Client: The target is a CENP-V/GFA domain-containing protein from Rhodobacterales. Its site mixes acidic and basic side chains with aromatic and aliphatic surface, so a nanobody has to satisfy both kinds of charge while covering the nonpolar patches.

The target sequence is: MNIQCHCGQVSVSLPEPPRKLNRCSCSICRRNGALWSYYPANRFIVSGTTDTYIWGDRMIVFHRCQICGVLTHWSHNSDASGDIGINMQNADPNALANIFEYDGHARIE

The starting nanobody is: EVKLVESGGGLVQPGGSLRLSCAASGSFFGLFDMGWYRQTPGKQRDLVADIFRKGQTLYGDSVKGRFTISRDNTKNTVYLQMNSLKPEDTAVYYCYGMGLYALSYWGQGTQVTVSS

Predicted starting complex, target first:
Amino acid sequence: MNIQCHCGQVSVSLPEPPRKLNRCSCSICRRNGALWSYYPANRFIVSGTTDTYIWGDRMIVFHRCQICGVLTHWSHNSDASGDIGINMQNADPNALANIFEYDGHARIE
Amino acid sequence: EVKLVESGGGLVQPGGSLRLSCAASGSFFGLFDMGWYRQTPGKQRDLVADIFRKGQTLYGDSVKGRFTISRDNTKNTVYLQMNSLKPEDTAVYYCYGMGLYALSYWGQGTQVTVSS
Repeated sequence: MNIQCHCGQVSVSLPEPPRKLNRCSCSICRRNGALWSYYPANRFIVSGTTDTYIWGDRMIVFHRCQICGVLTHWSHNSDASGDIGINMQNADPNALANIFEYDGHARIE
Repeated sequence: EVKLVESGGGLVQPGGSLRLSCAASGSFFGLFDMGWYRQTPGKQRDLVADIFRKGQTLYGDSVKGRFTISRDNTKNTVYLQMNSLKPEDTAVYYCYGMGLYALSYWGQGTQVTVSS
């Protein structure tokens, strides 16, 4: 499955479609309307040039197309072994129809 | 480090029931999305059920209506109640957890066999 930013300069190649989508309600995700799917870092390919944004505890690097500004994915700001977040808002809406959505934002106070 | 330990697997007759448990060692269980996946030989792991940190649940199509996932955050434990078991439910069942920054953890698996 391949997805791309609005102008086409950044593309993401995924091994399979997602089964669930995290519509995260955190501060930056809400502002972007982000819709995350998660894949191991070695199971997808990103091509094209992005700008980055790091905030908060600086564990996550947010990527956006340097041309059209669309948020494409996030990566770890370290050599962590966790999954990478892919912004599925860049996919064809028909490809996302009937996929389960959840809110993965749980800042337990 | 988070460790996940499954229990409750075994041999059961068709139409029977089993309850799987997954105990999480470590901290911050309330921040985890938890789930059960299963695998038969020669096939990829398939979703059985998820229970998200806010309590939402998602089931695989083949188990919907027969299996129920639940969690007890005071015991750091996730349960899978499996009813009306069929031979096609025979698999190794893996507990799965995803914590902060999409860091994921897998248990070692427990065998469930549904046979006469």

How do they meet?

Consultant: All structures and binding outcomes here are computed, not measured. Numbering runs sequentially along each chain, without an antibody scheme. In the binder's CDR2, F52 and L58 rest against target K20 and F100, while binder D50 and K54 form salt bridges with target K20 and D103, respectively. Framework D46 pairs with target R19. In CDR3, Y101 lies against target D57, M59 and I60, and A102 against target Y38, W74 and D83. This design is our initial baseline, and every replacement is in the binder.

Client: What does S104→Q in CDR3 do?

Consultant: It is predicted to boost binding. Serine only grazes target D83, whereas glutamine lies against it and forms a hydrogen bond, probably because the longer side chain brings its amide within reach of the carboxylate. Binder K54 also gains packing against target D103, and binder L100 against target I108. This mutant becomes the baseline.

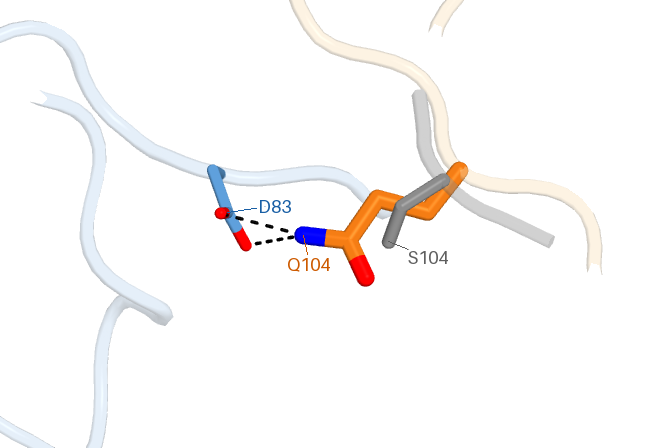
S104→Q beside target D83, with the old side chain gray, the new one orange and the target blue. Here and below, any dashes link polar atoms that lie close in one sampled model; the text goes by what most predictions agree on, which may be fewer bonds.

Client: What about T57→V in CDR2 with M98→K in CDR3?

Consultant: The pair is predicted to diminish binding, so the baseline stands. Either residue at binder position 57 merely brushes target F100. Lysine trades methionine's packing against target Y38 for a salt bridge with target D83, and binder L100 loses target I108. The new charge pair may not repay the lost nonpolar contact.

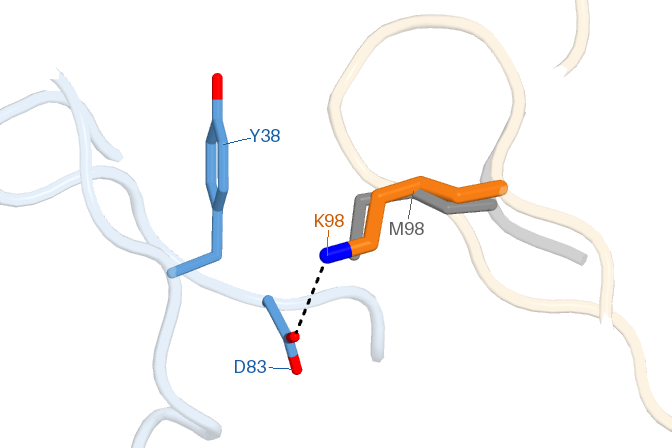
M98→K with target Y38 and D83.

Client: And those two together with D33→E in CDR1 and L103→R in CDR3?

Consultant: This combination is predicted to boost binding, and all four replacements enter the baseline. Binder D33 hardly reaches target Y102, but glutamate, one methylene longer, forms a salt bridge with target K20. Binder K98 again pairs with target D83, and binder R53 gains a hydrogen bond to target S25. Like the leucine before it, R103 only skims the target loop around S81. The two added replacements evidently turn the result around, though their shares cannot be separated.

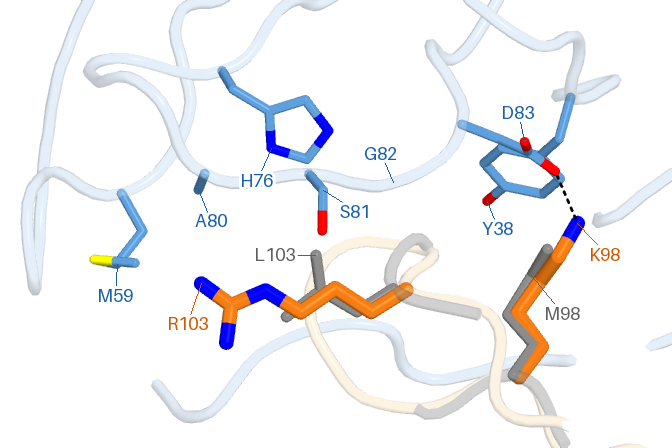
M98→K and L103→R with target Y38, M59, D83 and nearby residues.

Client: How does L31→F in CDR1 fare?

Consultant: Binding is predicted to diminish, so leucine stays. It lightly touches target H105 and I108, while phenylalanine finds no lasting partner. Binder F28 also loses target I108, and binder R53 loses hydrogen bonds to target S25 and the D103 backbone. The bulkier ring may unsettle its neighbours.

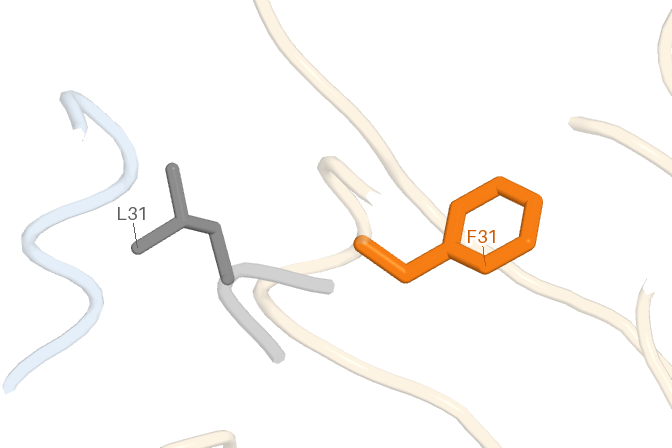
L31→F, with the old binder laid onto the new pose and no target residue close enough to draw.

Client: Suppose we combine G30→S in CDR1 with Q104→N?

Consultant: That is predicted to boost binding, and both are carried forward. Binder position 30 makes no steady contact before or after. Asparagine keeps the hydrogen bond to target D83 without glutamine's packing, and binder Y101 gains a backbone hydrogen bond with target H76. Serine might restrain a flexible loop, but the contacts do not show which replacement matters.

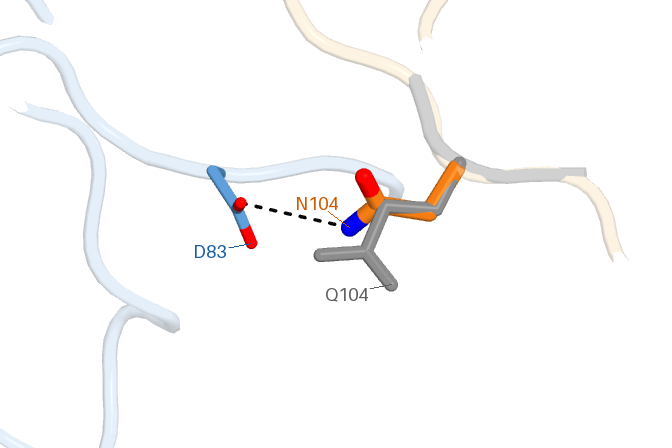
Q104→N beside target D83.

Client: What happens with F28→V in CDR1?

Consultant: Predicted binding is essentially unchanged, and the baseline keeps phenylalanine. Its ring rests on target I108, which the smaller valine scarcely reaches. That contact therefore seems to contribute little.

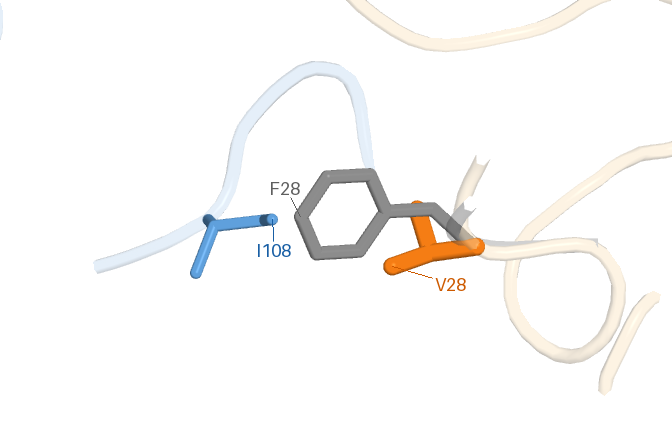
F28→V beside target I108.

Client: Consider F52→L, R53→I and L58→V in CDR2, plus R103→D.

Consultant: They are predicted to diminish binding sharply and are not kept. In the baseline, binder F52 and L58 cover target K20 and F100, and binder R53 forms a salt bridge with target D103, while binder R103 is peripheral. The mutant has no reliable placement, so its contacts are unknown. Shrinking the nonpolar cover while removing a charge pair is a plausible cause.

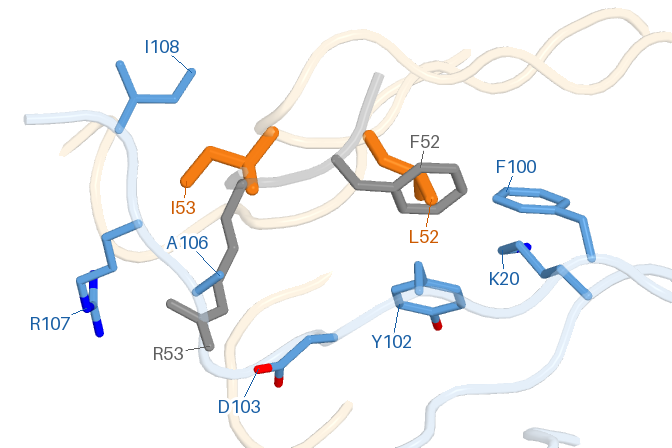
R53→I and F52→L with target residues including K20, F100, Y102 and D103.

Client: And L58→K alone?

Consultant: This single replacement is predicted to diminish binding greatly, leaving no trustworthy pose. Leucine sits against target K20 and F100. Lysine would put a positive charge beside another lysine and an aromatic ring, where a branched hydrocarbon probably fits better. Leucine remains.

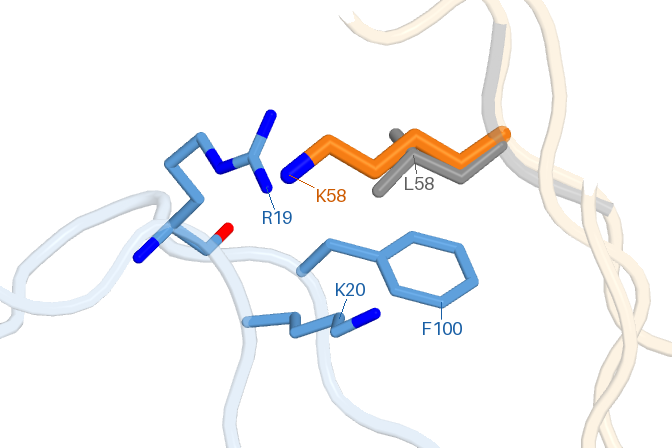
L58→K, laid onto the earlier design's pose, with target R19, K20 and F100.

Client: What of F28→M, F52→W, K54→Y and Y101→K, across all three CDRs?

Consultant: Predicted binding is much diminished, and the baseline holds. With no dependable pose, we can only consider what is replaced. Binder F28 contacts target I108, binder K54 pairs with target D103, and binder Y101 hydrogen-bonds to target D57 while covering M59 and I60. Tryptophan might also crowd the space beside target F100 and Y102, but no single cause is isolated.

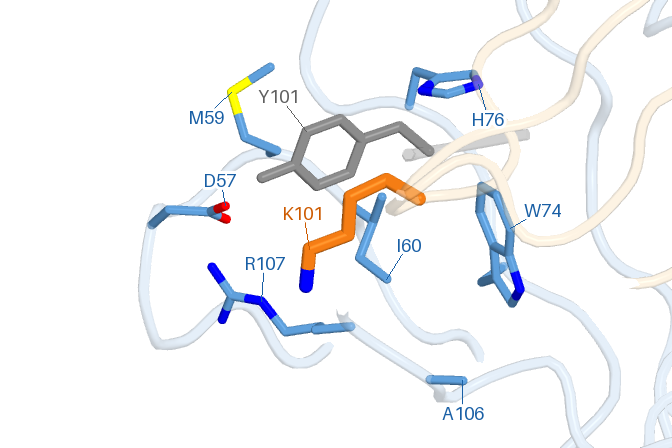
Y101→K with target residues including D57, M59, I60 and H76.

Client: How about F28→N, E33→I, R53→L and Y101→L?

Consultant: These are predicted to diminish binding substantially, and none is retained. Binder N28 loses target I108. Isoleucine rests on target Y102 but cannot bridge to K20. Binder L53 touches target G104 and A106 without arginine's polar bonds, and binder L101 keeps target M59 and I60 but loses the hydrogen bond to D57. Nonpolar contact apparently fails to make up for so many lost polar interactions.

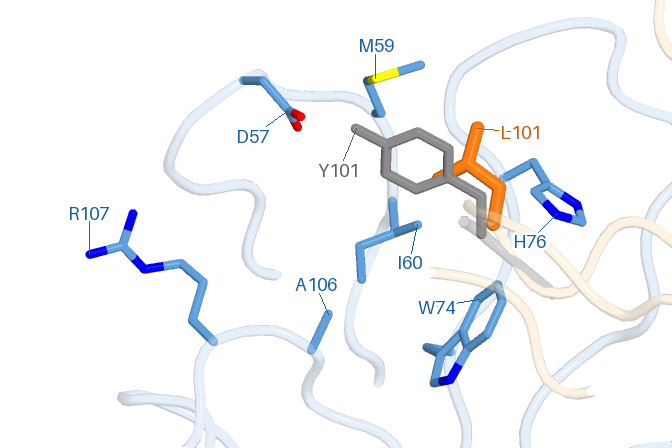
Y101→L with target residues including D57, M59, I60 and H76.

Client: What follows from D50→N, L58→G, K98→R and Y101→V?

Consultant: Binding is predicted to diminish steeply, so the baseline is unchanged. The mutant cannot be placed with confidence. Asparagine lacks the charge that pairs binder D50 with target K20, glycine has no side chain to cover target F100, and valine cannot supply tyrosine's hydrogen bond to target D57. Arginine preserves the charge that faces target D83, but its own effect is hidden among the others.

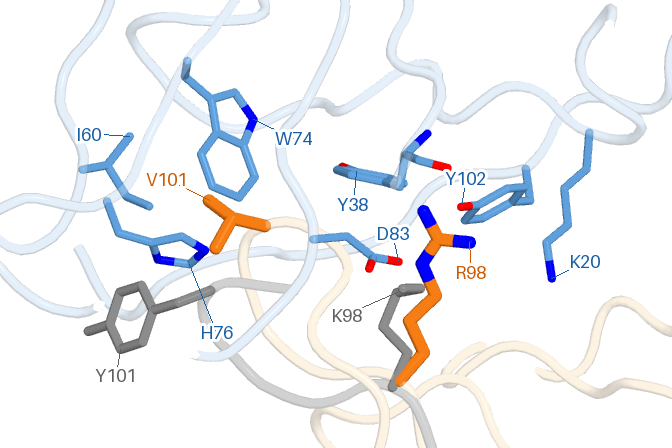
Y101→V and K98→R, laid onto the earlier design's pose, with target residues including Y38, I60, W74 and D83.

Client: Take F52→L, R53→K, K54→D and L58→F, all in CDR2.

Consultant: The set is predicted to diminish binding strongly and is dropped. Binder L52 keeps target K20 and Y102 but loses F100, while binder F58 keeps leucine's partners. Binder K53 hydrogen-bonds only to the target H105 backbone, and binder D54 has no stable contact. Both salt bridges to target D103 disappear, and an acid near that carboxylate may add repulsion.

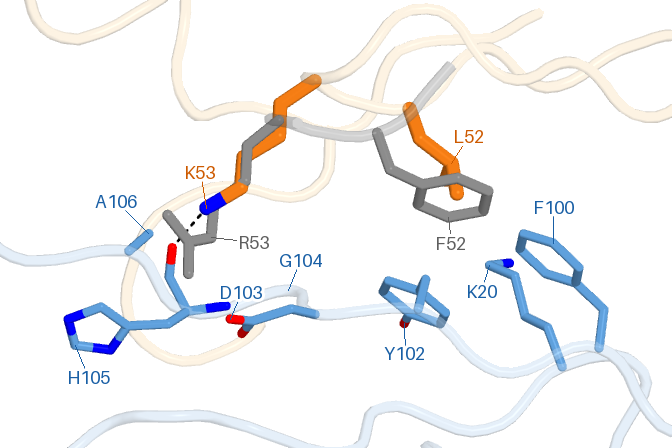
R53→K and F52→L with target residues including K20, F100, D103 and H105.

Client: What if V57→T, K98→M and R103→L restore starting residues, alongside N104→H?

Consultant: The prediction is greatly diminished binding, so we keep the baseline. Methionine still meets target Y38 but gives up the salt bridge to D83, although histidine maintains a hydrogen bond to that target acid. Binder positions 57 and 103 remain marginal contacts. The lost charge pair is the clearest change, but it may not explain the whole drop.

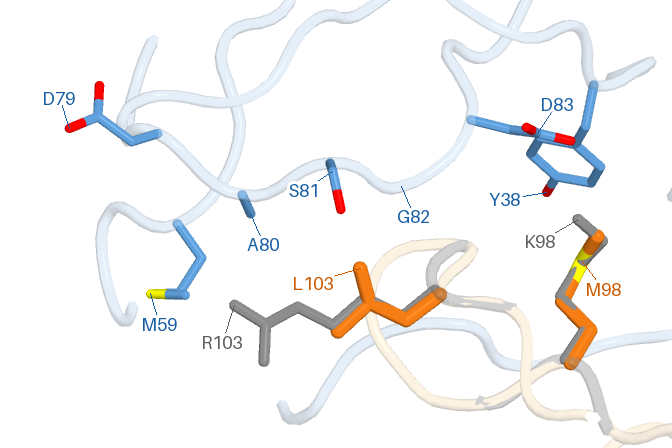
R103→L and K98→M with target residues including Y38, M59, S81 and D83.

Client: What does F52→G do by itself?

Consultant: It is predicted to diminish binding severely, and phenylalanine stays. The ring lies against target K20, F100 and Y102, whereas glycine holds none of them. Binder E33 picks up contacts with target K20 and Y102, but binder Q56 and Y101 lose hydrogen bonds to target E101 and H76, respectively. The ring appears to be an anchor that its neighbours cannot replace.

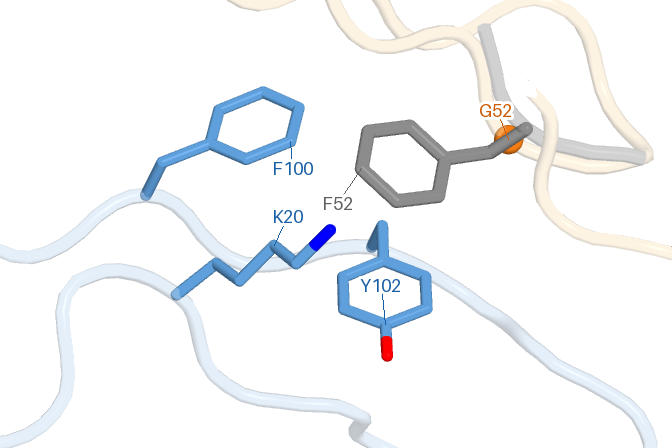
F52→G with target K20, F100 and Y102.

Client: And F28→M, L31→Q, F52→L and K98→Q?

Consultant: Together they are predicted to diminish binding by a wide margin, and none carries forward. Binder M28 and L52 keep the partners of the rings they replace. Binder Q31 loses the packing against target H105, and binder Q98 only brushes target Y38 and D83, with no salt bridge. Those losses may matter, though a leucine at position 52 could also cover the same partners less well.

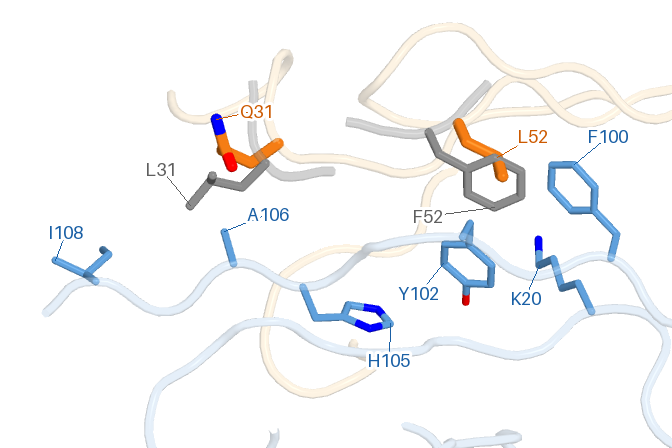
F52→L and L31→Q with target residues including K20, F100, Y102 and H105.

Client: How does E33→N compare?

Consultant: Diminished binding is predicted, so glutamate is retained. The shorter, neutral asparagine loses the salt bridge with target K20 and just grazes Y102 and G104. Binder R53 also exchanges its polar bonds to target D103 for a hydrogen bond to the H105 backbone. Engaging target K20 from this position seems useful.

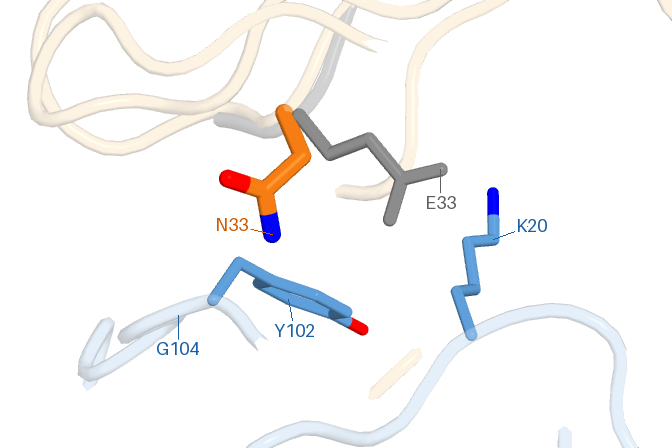
E33→N with target K20, Y102 and G104.

Client: What about E33→F with Y101→N?

Consultant: Predicted binding stays about level, and the baseline stands. Phenylalanine replaces the salt bridge with packing against target K20 and Y102, while asparagine keeps only target I60 from tyrosine's broad footprint. CDR1 contacts shift too: binder F29 takes over target I108 from binder F28, and binder F32 meets target G104 and H105. The new aromatic packing may offset the losses, which include binder R53's salt bridge.

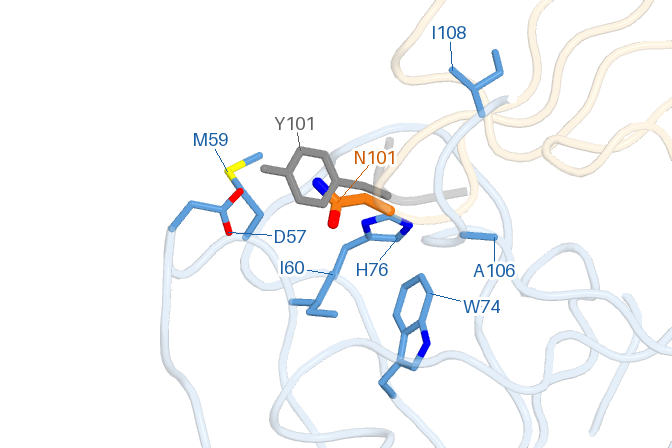
Y101→N with target residues including D57, M59, I60 and H76.

Client: And F28→L, K98→F, Y101→R and N104→D?

Consultant: This mutant is predicted to diminish binding heavily and is set aside. No credible pose emerges. In the baseline, binder K98 and N104 both bond to target D83, so removing the positive charge and adding an acid probably suits that spot poorly. The rings that meet target I108 and I60 are replaced as well, so the cause remains uncertain.

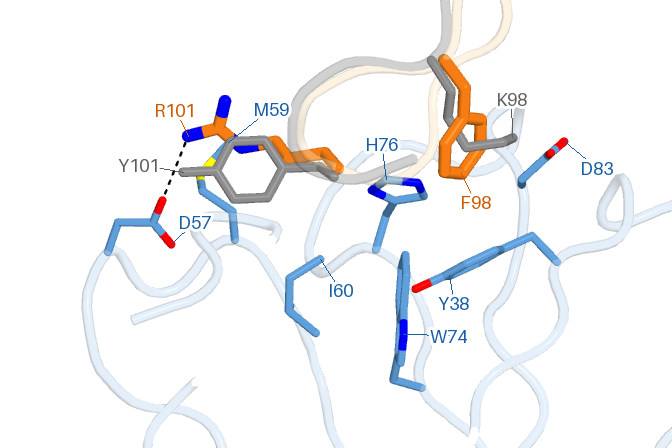
Y101→R and K98→F with target residues including Y38, D57, I60 and D83.

Client: Which design comes out best overall?

Consultant: The baseline carrying G30→S, D33→E, T57→V, M98→K, L103→R and S104→N. Together these are predicted to boost binding greatly over the start, with a confidently modelled interface.

Its sequence is: EVKLVESGGGLVQPGGSLRLSCAASGSFFSLFEMGWYRQTPGKQRDLVADIFRKGQVLYGDSVKGRFTISRDNTKNTVYLQMNSLKPEDTAVYYCYGKGLYARNYWGQGTQVTVSS

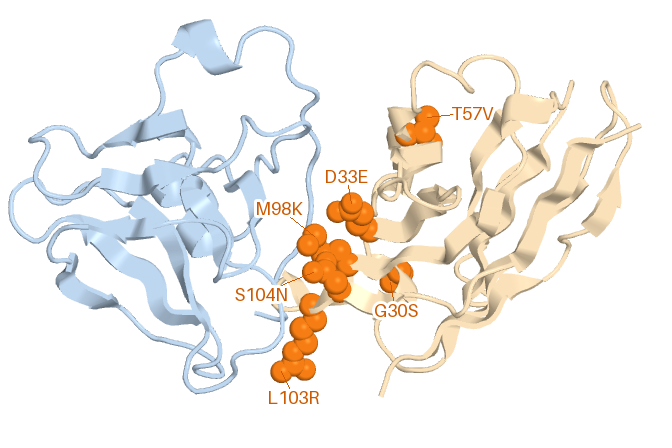
The whole final complex, with the target pale blue, the binder pale orange and side chains that differ from the start as orange spheres.

Client: So what does this target want from a binder?

Consultant: The predictions favor nonpolar cover over target K20, F100 and Y102, with phenylalanine at binder position 52 and leucine at 58. Around that patch, they favor complementary charges: binder E33 and D50 for target K20, and binder R53 and K54 for target D103. Single replacements support positions 33, 52 and 58, while the other charges rest on contacts and combined mutants.

In CDR3, they favor surrounding target D83 with a lysine at binder position 98, an amide at 104 and the backbone of A102, although the lysine appears in an improved design only alongside binder E33 and R103. Binder Y101 spans target D57, M59 and I60, yet asparagine there is tolerated when paired with phenylalanine at 33. Binder position 28 also accepts a smaller side chain.

The predictions argue against removing the side chain at binder position 52, putting lysine at 58, enlarging 31 to phenylalanine or using a short neutral amide at 33. More tentatively, they discourage placing acids opposite target D83 and D103.